The surface that this binder covered was made of a helical stretch, a neighbouring patch of strand and the loops around them, with hydrophobic side chains lying among charged and polar ones. It belonged to a TIGR03667 family PPOX class F420-dependent oxidoreductase from the Terrabacteria group.

Target sequence: MTTDVFPDVSTPYGRRVHDRLRDERVIWLITAAPSGTPQPNPVWFVRVGDDIVIYNDNQSDRLAWLRDRPRVALHLNANDRGGDVVVLTGRAEIFDDGPLPQDQPEYLDKYRDDMERVSGSLEAFGERYSVGMRVRVTKVRGF

The binder was an antibody Fv, which started as: VH: QVQLVQSGAEVKKPGASVKVSCKAFGYSFTNDQMHWVRQAPGQGLEWVGWINQPELSINYAQKFQGRVTMTRDTSISTAYMELSRLRSDDTAVYYCARNERMSIFLDIWGQGTMVTVSS VL: DIQMTQSPSSVSASVGDRVTIACRASESVKKLLNWYQQRPGKAPQLLIYAASKLHSGVPSRFSGSGSGTDFTLTINSLQPEDFATYYCQQNFSKTTTFGGGTKLEIK

Structure prediction before any mutation:
Amino acid sequence: MTTDVFPDVSTPYGRRVHDRLRDERVIWLITAAPSGTPQPNPVWFVRVGDDIVIYNDNQSDRLAWLRDRPRVALHLNANDRGGDVVVLTGRAEIFDDGPLPQDQPEYLDKYRDDMERVSGSLEAFGERYSVGMRVRVTKVRGF
Amino acid sequence: QVQLVQSGAEVKKPGASVKVSCKAFGYSFTNDQMHWVRQAPGQGLEWVGWINQPELSINYAQKFQGRVTMTRDTSISTAYMELSRLRSDDTAVYYCARNERMSIFLDIWGQGTMVTVSS
Amino acid sequence: DIQMTQSPSSVSASVGDRVTIACRASESVKKLLNWYQQRPGKAPQLLIYAASKLHSGVPSRFSGSGSGTDFTLTINSLQPEDFATYYCQQNFSKTTTFGGGTKLEIK
Repeated sequence: MTTDVFPDVSTPYGRRVHDRLRDERVIWLITAAPSGTPQPNPVWFVRVGDDIVIYNDNQSDRLAWLRDRPRVALHLNANDRGGDVVVLTGRAEIFDDGPLPQDQPEYLDKYRDDMERVSGSLEAFGERYSVGMRVRVTKVRGF
Repeated sequence: QVQLVQSGAEVKKPGASVKVSCKAFGYSFTNDQMHWVRQAPGQGLEWVGWINQPELSINYAQKFQGRVTMTRDTSISTAYMELSRLRSDDTAVYYCARNERMSIFLDIWGQGTMVTVSS
Repeated sequence: DIQMTQSPSSVSASVGDRVTIACRASESVKKLLNWYQQRPGKAPQLLIYAASKLHSGVPSRFSGSGSGTDFTLTINSLQPEDFATYYCQQNFSKTTTFGGGTKLEIK
């Protein structure tokens, strides 16, 4: 049974959310440092079903933090007037035995050229950004 | 033009501290990892550490733990490296170098800052 | 930390020669290895990244190869401007490290 956490695509708002998550290339990931301080970072992402998939630099400090502090927020940029808001909240789960970024179809489709540009090859990118994160979205809000 | 411009040469006595600045021009200073690399006269390159934006994380080579502090001020696009309890073997040229977000290499280097520690 | 060992530490060669420089890592760095050229009195400049990819503007006489622990930089048909010191750098681990350098002297 699929959940209905994401707004229904038959509504204007639900269609907008769906399209922005498909087309926009950067989302802000907010994690909690051990101190409790929120840590916003811009990241590449793809939606896969009810999940947001992010591949992390294997050197990132947030990977260790997420084991103890899995609740996260994600948001897209607002427009110039502070509208067009999409905020997701959910729980992050680290995977390192799943598909690498070059083997994840939605991610590869969205980022192939960028992955080659920043790392020289898909293989080199996957060797550096080898730690997958699956954010199970539990709430979507915005306006 | 994208470039990194460092502060001028310093002469210090043993036991003092030095703070080297590295000012970025021609790109957004909010999305990079800044490395510091030193080179003693006639010697090779030695990595000192990096400070990462936007994660606000820092990583130092073990040899410098407890003596180095890396900071940044995004309002003036400047990174800093401070090295304390200086010794004569800290005499070196200190470089800042940019690792552009998500890349795997240091593509832009500052001109270097000579720090001389003499008794 | 991953130790990077370069050999030779120096080499003398003539214009037109082929020169090969080796870099060995104490443990696998996959293909996350870069090469830098440093001319006398200048800051280092990126030459090759991801073991074999030439940085923009680098002449095709330079090439890199290797993966895991063993890497090489090759200069085919050495030119006078190639007089410099060459460094490898692994960027696989959190504590990136450089090789000791190879000084290339033109006879």

Binder residues are marked heavy or light, and residues with no chain name belong to the target. Numbering runs sequentially along each chain and follows no antibody scheme. All structures and outcomes here were computed rather than measured, so real binding may differ. Each design was compared with the parent, meaning the best design up to that point.

The first design combined heavy N31S with light K30L. Heavy N31, in CDR-H1, had only grazed P42, while light K30, in CDR-L1, had rested against E127. Due to these swaps, the predicted interaction was severely undermined. The variant could not be placed reliably on the target, so there were no new contacts to interpret. Removing a positive charge near the acidic E127 may have hurt, but neither swap was tested alone. The starting design remained the parent.

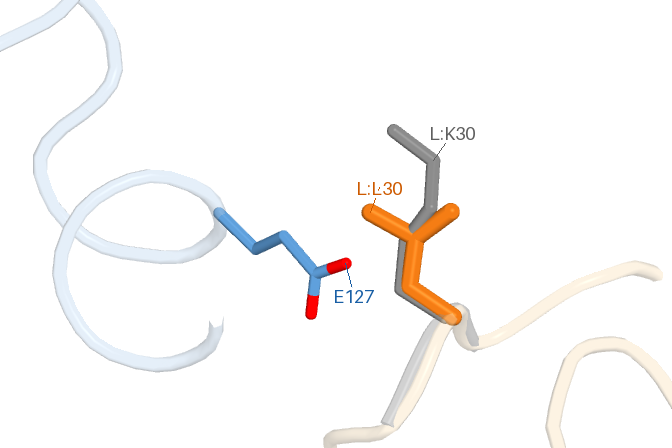
Light K30L beside E127, with the variant laid onto the parent's pose, the old side chain in gray, the new one in orange and the target in blue. These views use one predicted model apiece and draw its polar contacts as dashes; a bond that most other predictions lack is treated as absent in the text.

Heavy R101W changed a CDR-H3 arginine that had lain against P42 and hydrogen-bonded to its backbone. Once the binder took on this swap, its engagement with the target was predicted to be enhanced. The tryptophan spread over V26, P42, V43 and W44, a hydrophobic patch that probably suited a broad aromatic ring better than a charged group.

Nearby, heavy E100 gained a salt bridge to R117, heavy S103 met V118, and heavy I104 formed a backbone-to-backbone hydrogen bond with V118. Contacts were lost between heavy I104 and R128, light L32 and E127, and light N91 and Q59. This design became the parent.

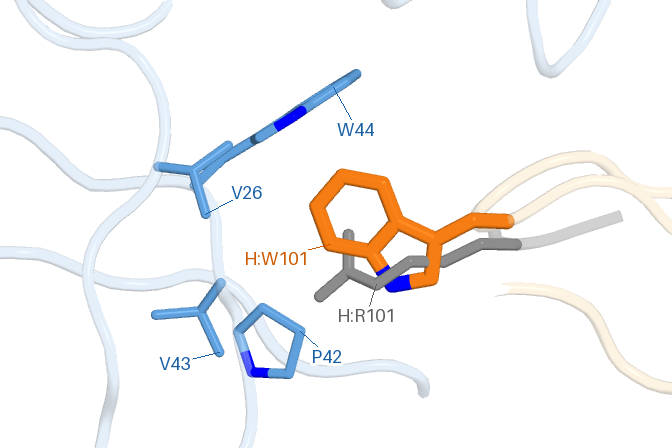
Heavy R101W with V26, P42, V43 and W44 of the target.

Heavy M102F altered the next residue in the loop, a methionine that had nestled among W44, V118, F125 and Y129 and made a backbone hydrogen bond to Y129. Relative to the parent, the swap made the modelled interaction weaker. Phenylalanine kept all those contacts, and heavy E55 gained a hydrogen bond to S60, so the contacts did not explain the loss. Perhaps the flexible methionine fitted this pocket more comfortably than a rigid ring. Methionine was retained.

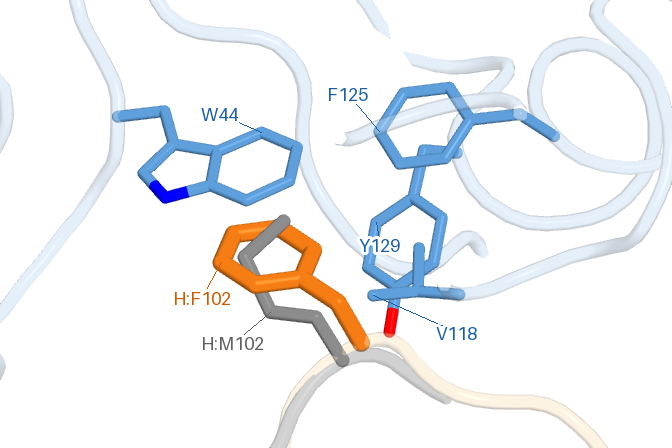
Heavy M102F among W44, V118, F125 and Y129 of the target.

Heavy F105Y added a hydroxyl to a CDR-H3 ring that had only brushed R117 and V118. The takeaway was that predicted binding held about steady. Tyrosine stayed just as peripheral, although light L32 regained its contact with E127. The hydroxyl apparently found little to do at the edge of the interface, and the swap was left behind.

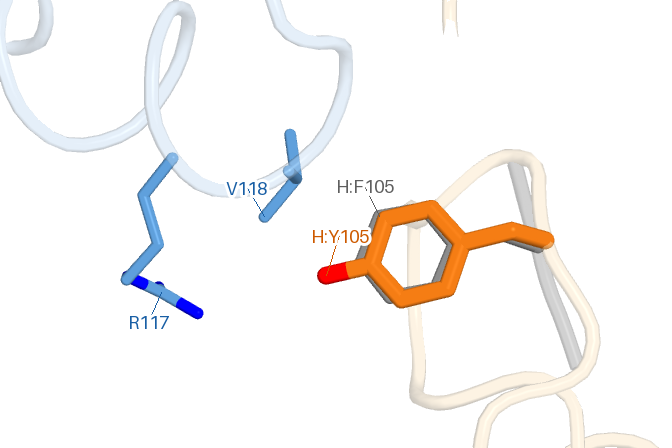
Heavy F105Y near R117 and V118 of the target.

The next design paired heavy W101V with light K53S. The tryptophan had covered V26, P42, V43 and W44, and the CDR-L2 lysine had leaned on G120. With both swaps engineered in, the binder was expected to be a looser partner. Valine left the hydrophobic patch and scarcely reached V118, and serine only skimmed G120, though heavy I104 picked up R128. Uncovering the patch was a plausible cause, but the light-chain swap could have contributed. Neither was kept.

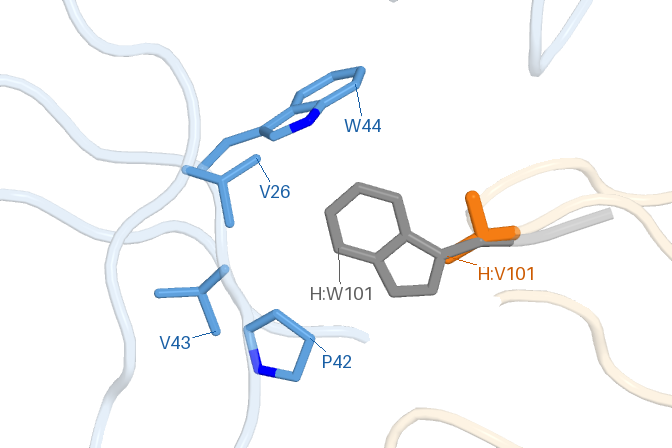
Heavy W101V with V26, P42, V43 and W44 of the target.

Heavy Q33R came together with light K31I. The glutamine, in CDR-H1, had made no lasting contact with the target. The lysine, in CDR-L1, had touched E123 and made a backbone hydrogen bond to E127. Due to this pair, the computed interaction was reinforced.

The arginine formed a salt bridge with D57 and a hydrogen bond to Q59, despite lying near the similarly charged R128. The isoleucine sat against E123 and A124, while heavy I104 regained R128 and light L32 regained E127. A positive charge near D57 probably helped, although this comparison alone could not divide the credit. Both swaps passed into the new parent.

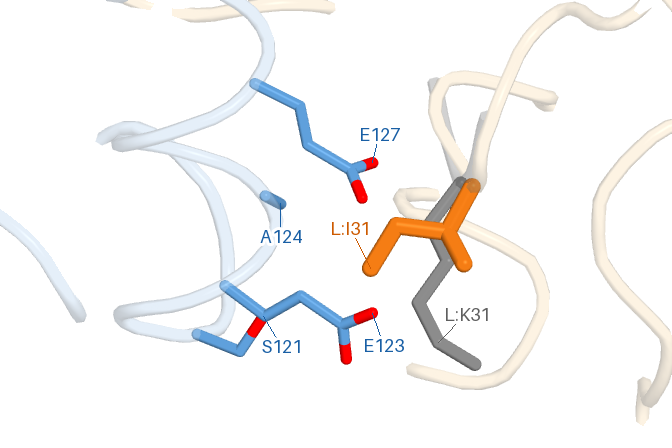
Light K31I with S121, E123, A124 and E127 of the target.

Light I31M/S93N replaced the isoleucine lying on E123 and A124, along with a CDR-L3 serine that had made a backbone hydrogen bond to Q59. When the binder took on these swaps, its predicted engagement was largely preserved. Methionine kept the isoleucine's partners and added packing and a backbone hydrogen bond with E127, with no evident net benefit. Asparagine kept the bond to Q59, as was reasonable for a contact made through the main chain. The parent stayed as it was.

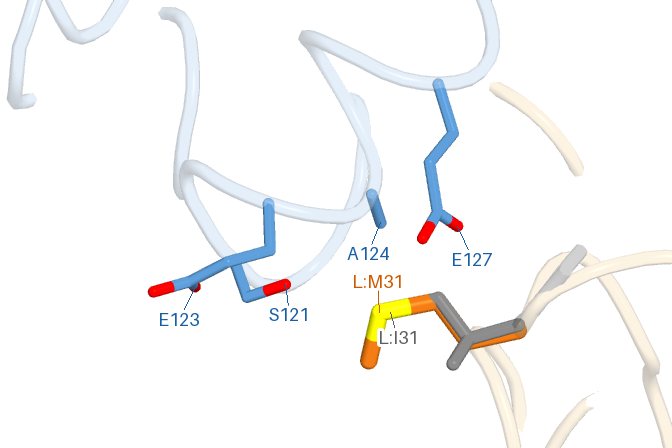
Light I31M with S121, E123, A124 and E127 of the target.

Light I31H changed the same isoleucine beside E123 and A124, this time alone. Relative to the parent, it made the predicted interaction stronger. Histidine lay against E123 and E127 and hydrogen-bonded to E127 through both backbone and side chain. Lysine and methionine had also made the backbone bond, so the likely advantage was the bond from the imidazole ring. Histidine was carried forward.

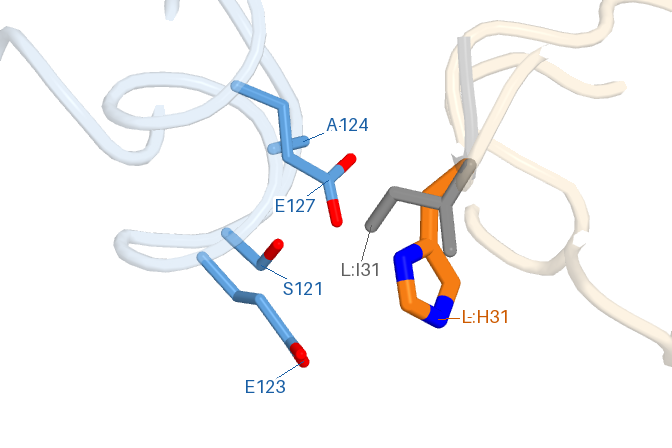
Light I31H with S121, E123, A124 and E127 of the target.

Heavy S103I enlarged a small CDR-H3 residue that had rested on V118. The takeaway here was that modelled binding hardly moved. Isoleucine still touched V118, but heavy E100 lost its salt bridge to R117, and heavy W101 came away from V26 and W44. Any benefit from the added hydrophobic bulk may have been offset by disturbance of the loop. The parent kept its serine.

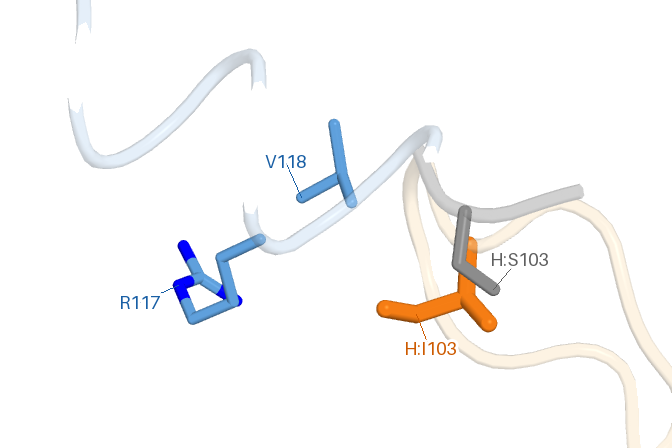
Heavy S103I beside R117 and V118 of the target.

Light L32V shortened a CDR-L1 leucine that had fitted against A124, E127 and R128. With valine built in, the target was predicted to find the binder a looser partner. The new residue held no stable contact, which suggested that hydrophobic character was not enough without the length to reach the helix. Leucine stayed.

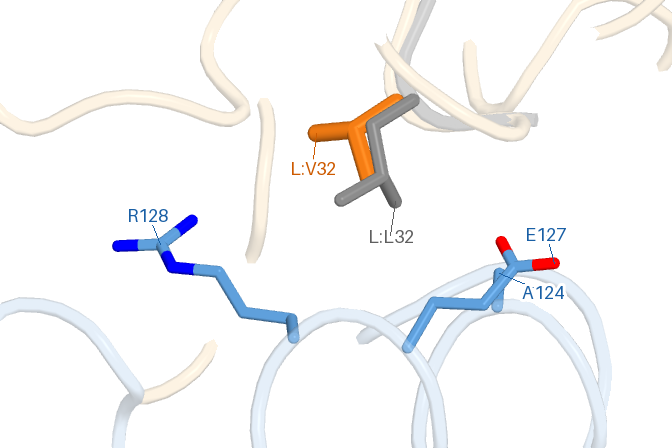
Light L32V with A124, E127 and R128 of the target.

Heavy R33Y replaced the arginine that had paired with D57 and hydrogen-bonded to Q59, close to R128. Due to this swap, the modelled interaction was undermined. Tyrosine found no steady partner on the target. Losing the positive charge near D57 seemed to cost more than was saved by ending any repulsion from R128, and the swap was dropped.

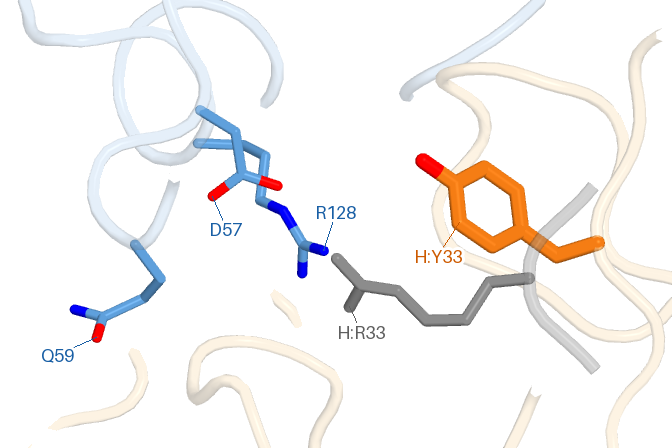
Heavy R33Y with D57, Q59 and R128 of the target.

Another design joined heavy W101I to light H31K. The tryptophan had lain across V26, P42, V43 and W44, and the histidine had touched E123 and hydrogen-bonded to E127. Once the binder took on both, its engagement was expected to be greatly impaired. No trustworthy bound arrangement emerged, so new contacts could not be assigned. Giving up the aromatic cover and the histidine's hydrogen bond together may have loosened both chains' hold, but the share of each was unknown. The parent was unchanged.

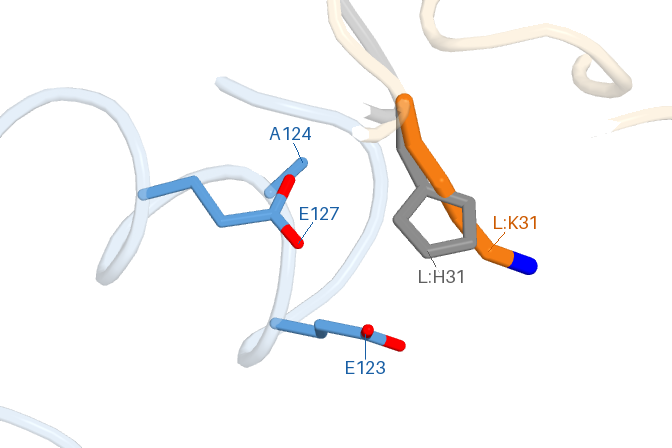
Light H31K with E123, A124 and E127 of the target.

Heavy R33K exchanged the arginine that had engaged D57 and Q59 for another basic residue. Relative to the parent, the computed interaction was neither clearly stronger nor clearly weaker. Lysine kept neither the salt bridge nor the hydrogen bond and still sat near R128, so direct contacts did not account for the result. Set beside the tyrosine design, it suggested that positive charge mattered more here than arginine's particular bonds. Arginine remained in the parent.

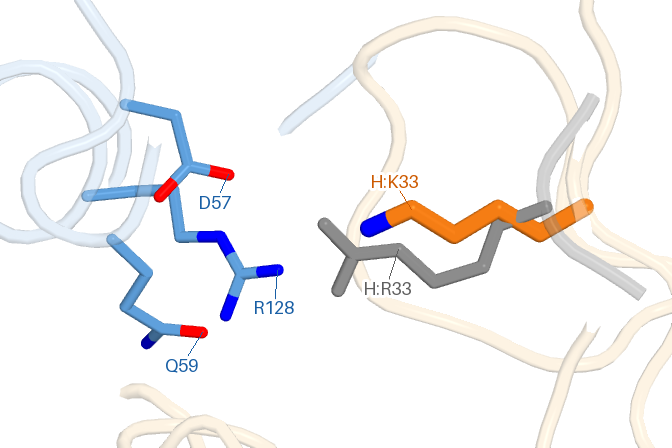
Heavy R33K with D57, Q59 and R128 of the target.

Heavy P54L/S103T changed a CDR-H2 proline that had made only glancing contact with P40 and N41, together with the serine on V118. The takeaway for this pair was that predicted binding improved. Leucine settled against P42 and threonine kept the contact with V118, while heavy E100 lost its salt bridge to R117. Extra hydrophobic cover on P42 was a plausible reason, but a closer fit by threonine could also have helped, and the two were not separated. Both were carried forward.

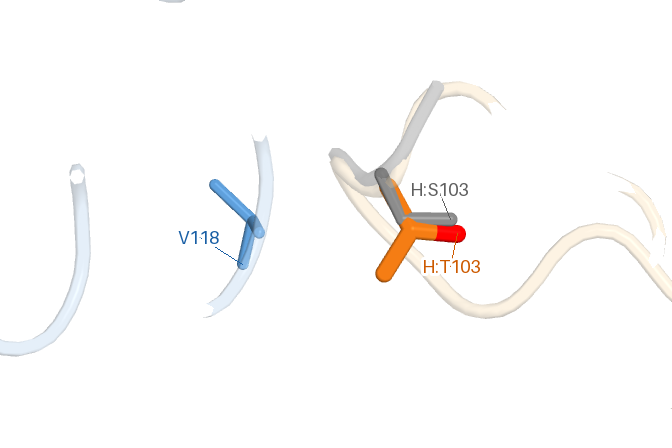
Heavy S103T beside V118 of the target.

That design was the best overall. It carried heavy Q33R/P54L/R101W/S103T and light K31H, had a confidently modelled interface, and was predicted to bind far better than the start.

Final sequence: VH: QVQLVQSGAEVKKPGASVKVSCKAFGYSFTNDRMHWVRQAPGQGLEWVGWINQLELSINYAQKFQGRVTMTRDTSISTAYMELSRLRSDDTAVYYCARNEWMTIFLDIWGQGTMVTVSS VL: DIQMTQSPSSVSASVGDRVTIACRASESVKHLLNWYQQRPGKAPQLLIYAASKLHSGVPSRFSGSGSGTDFTLTINSLQPEDFATYYCQQNFSKTTTFGGGTKLEIK

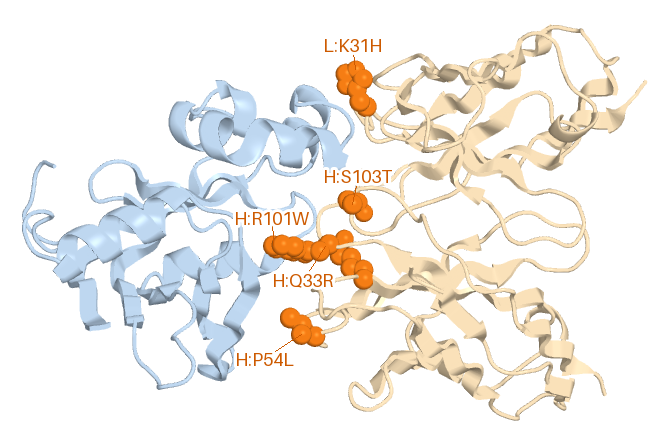
The whole final complex, with the target in pale blue, the binder in pale orange and the side chains that differ from the start as orange spheres.

Taken together, the predictions favored a hydrophobic centre built from CDR-H3. This meant a broad aromatic at heavy 101, over V26, P42 and W44, and a flexible methionine at heavy 102, among W44, V118, F125 and Y129. Along the helix they favored a histidine at light 31 that could hydrogen-bond to E127, and a leucine at light 32 long enough to reach A124, E127 and R128. Near D57 they favored a positive charge at heavy 33, from either arginine or lysine. Leucine at heavy 54 and threonine at heavy 103 were favored as a pair, while heavy 105 and light 93 tolerated the modest changes tried.

The predictions argued against phenylalanine at heavy 102, tyrosine at heavy 33 and valine at light 32. Smaller branched residues at heavy 101 also looked worth avoiding, as did heavy N31S with light K30L, although that evidence came only from combined swaps.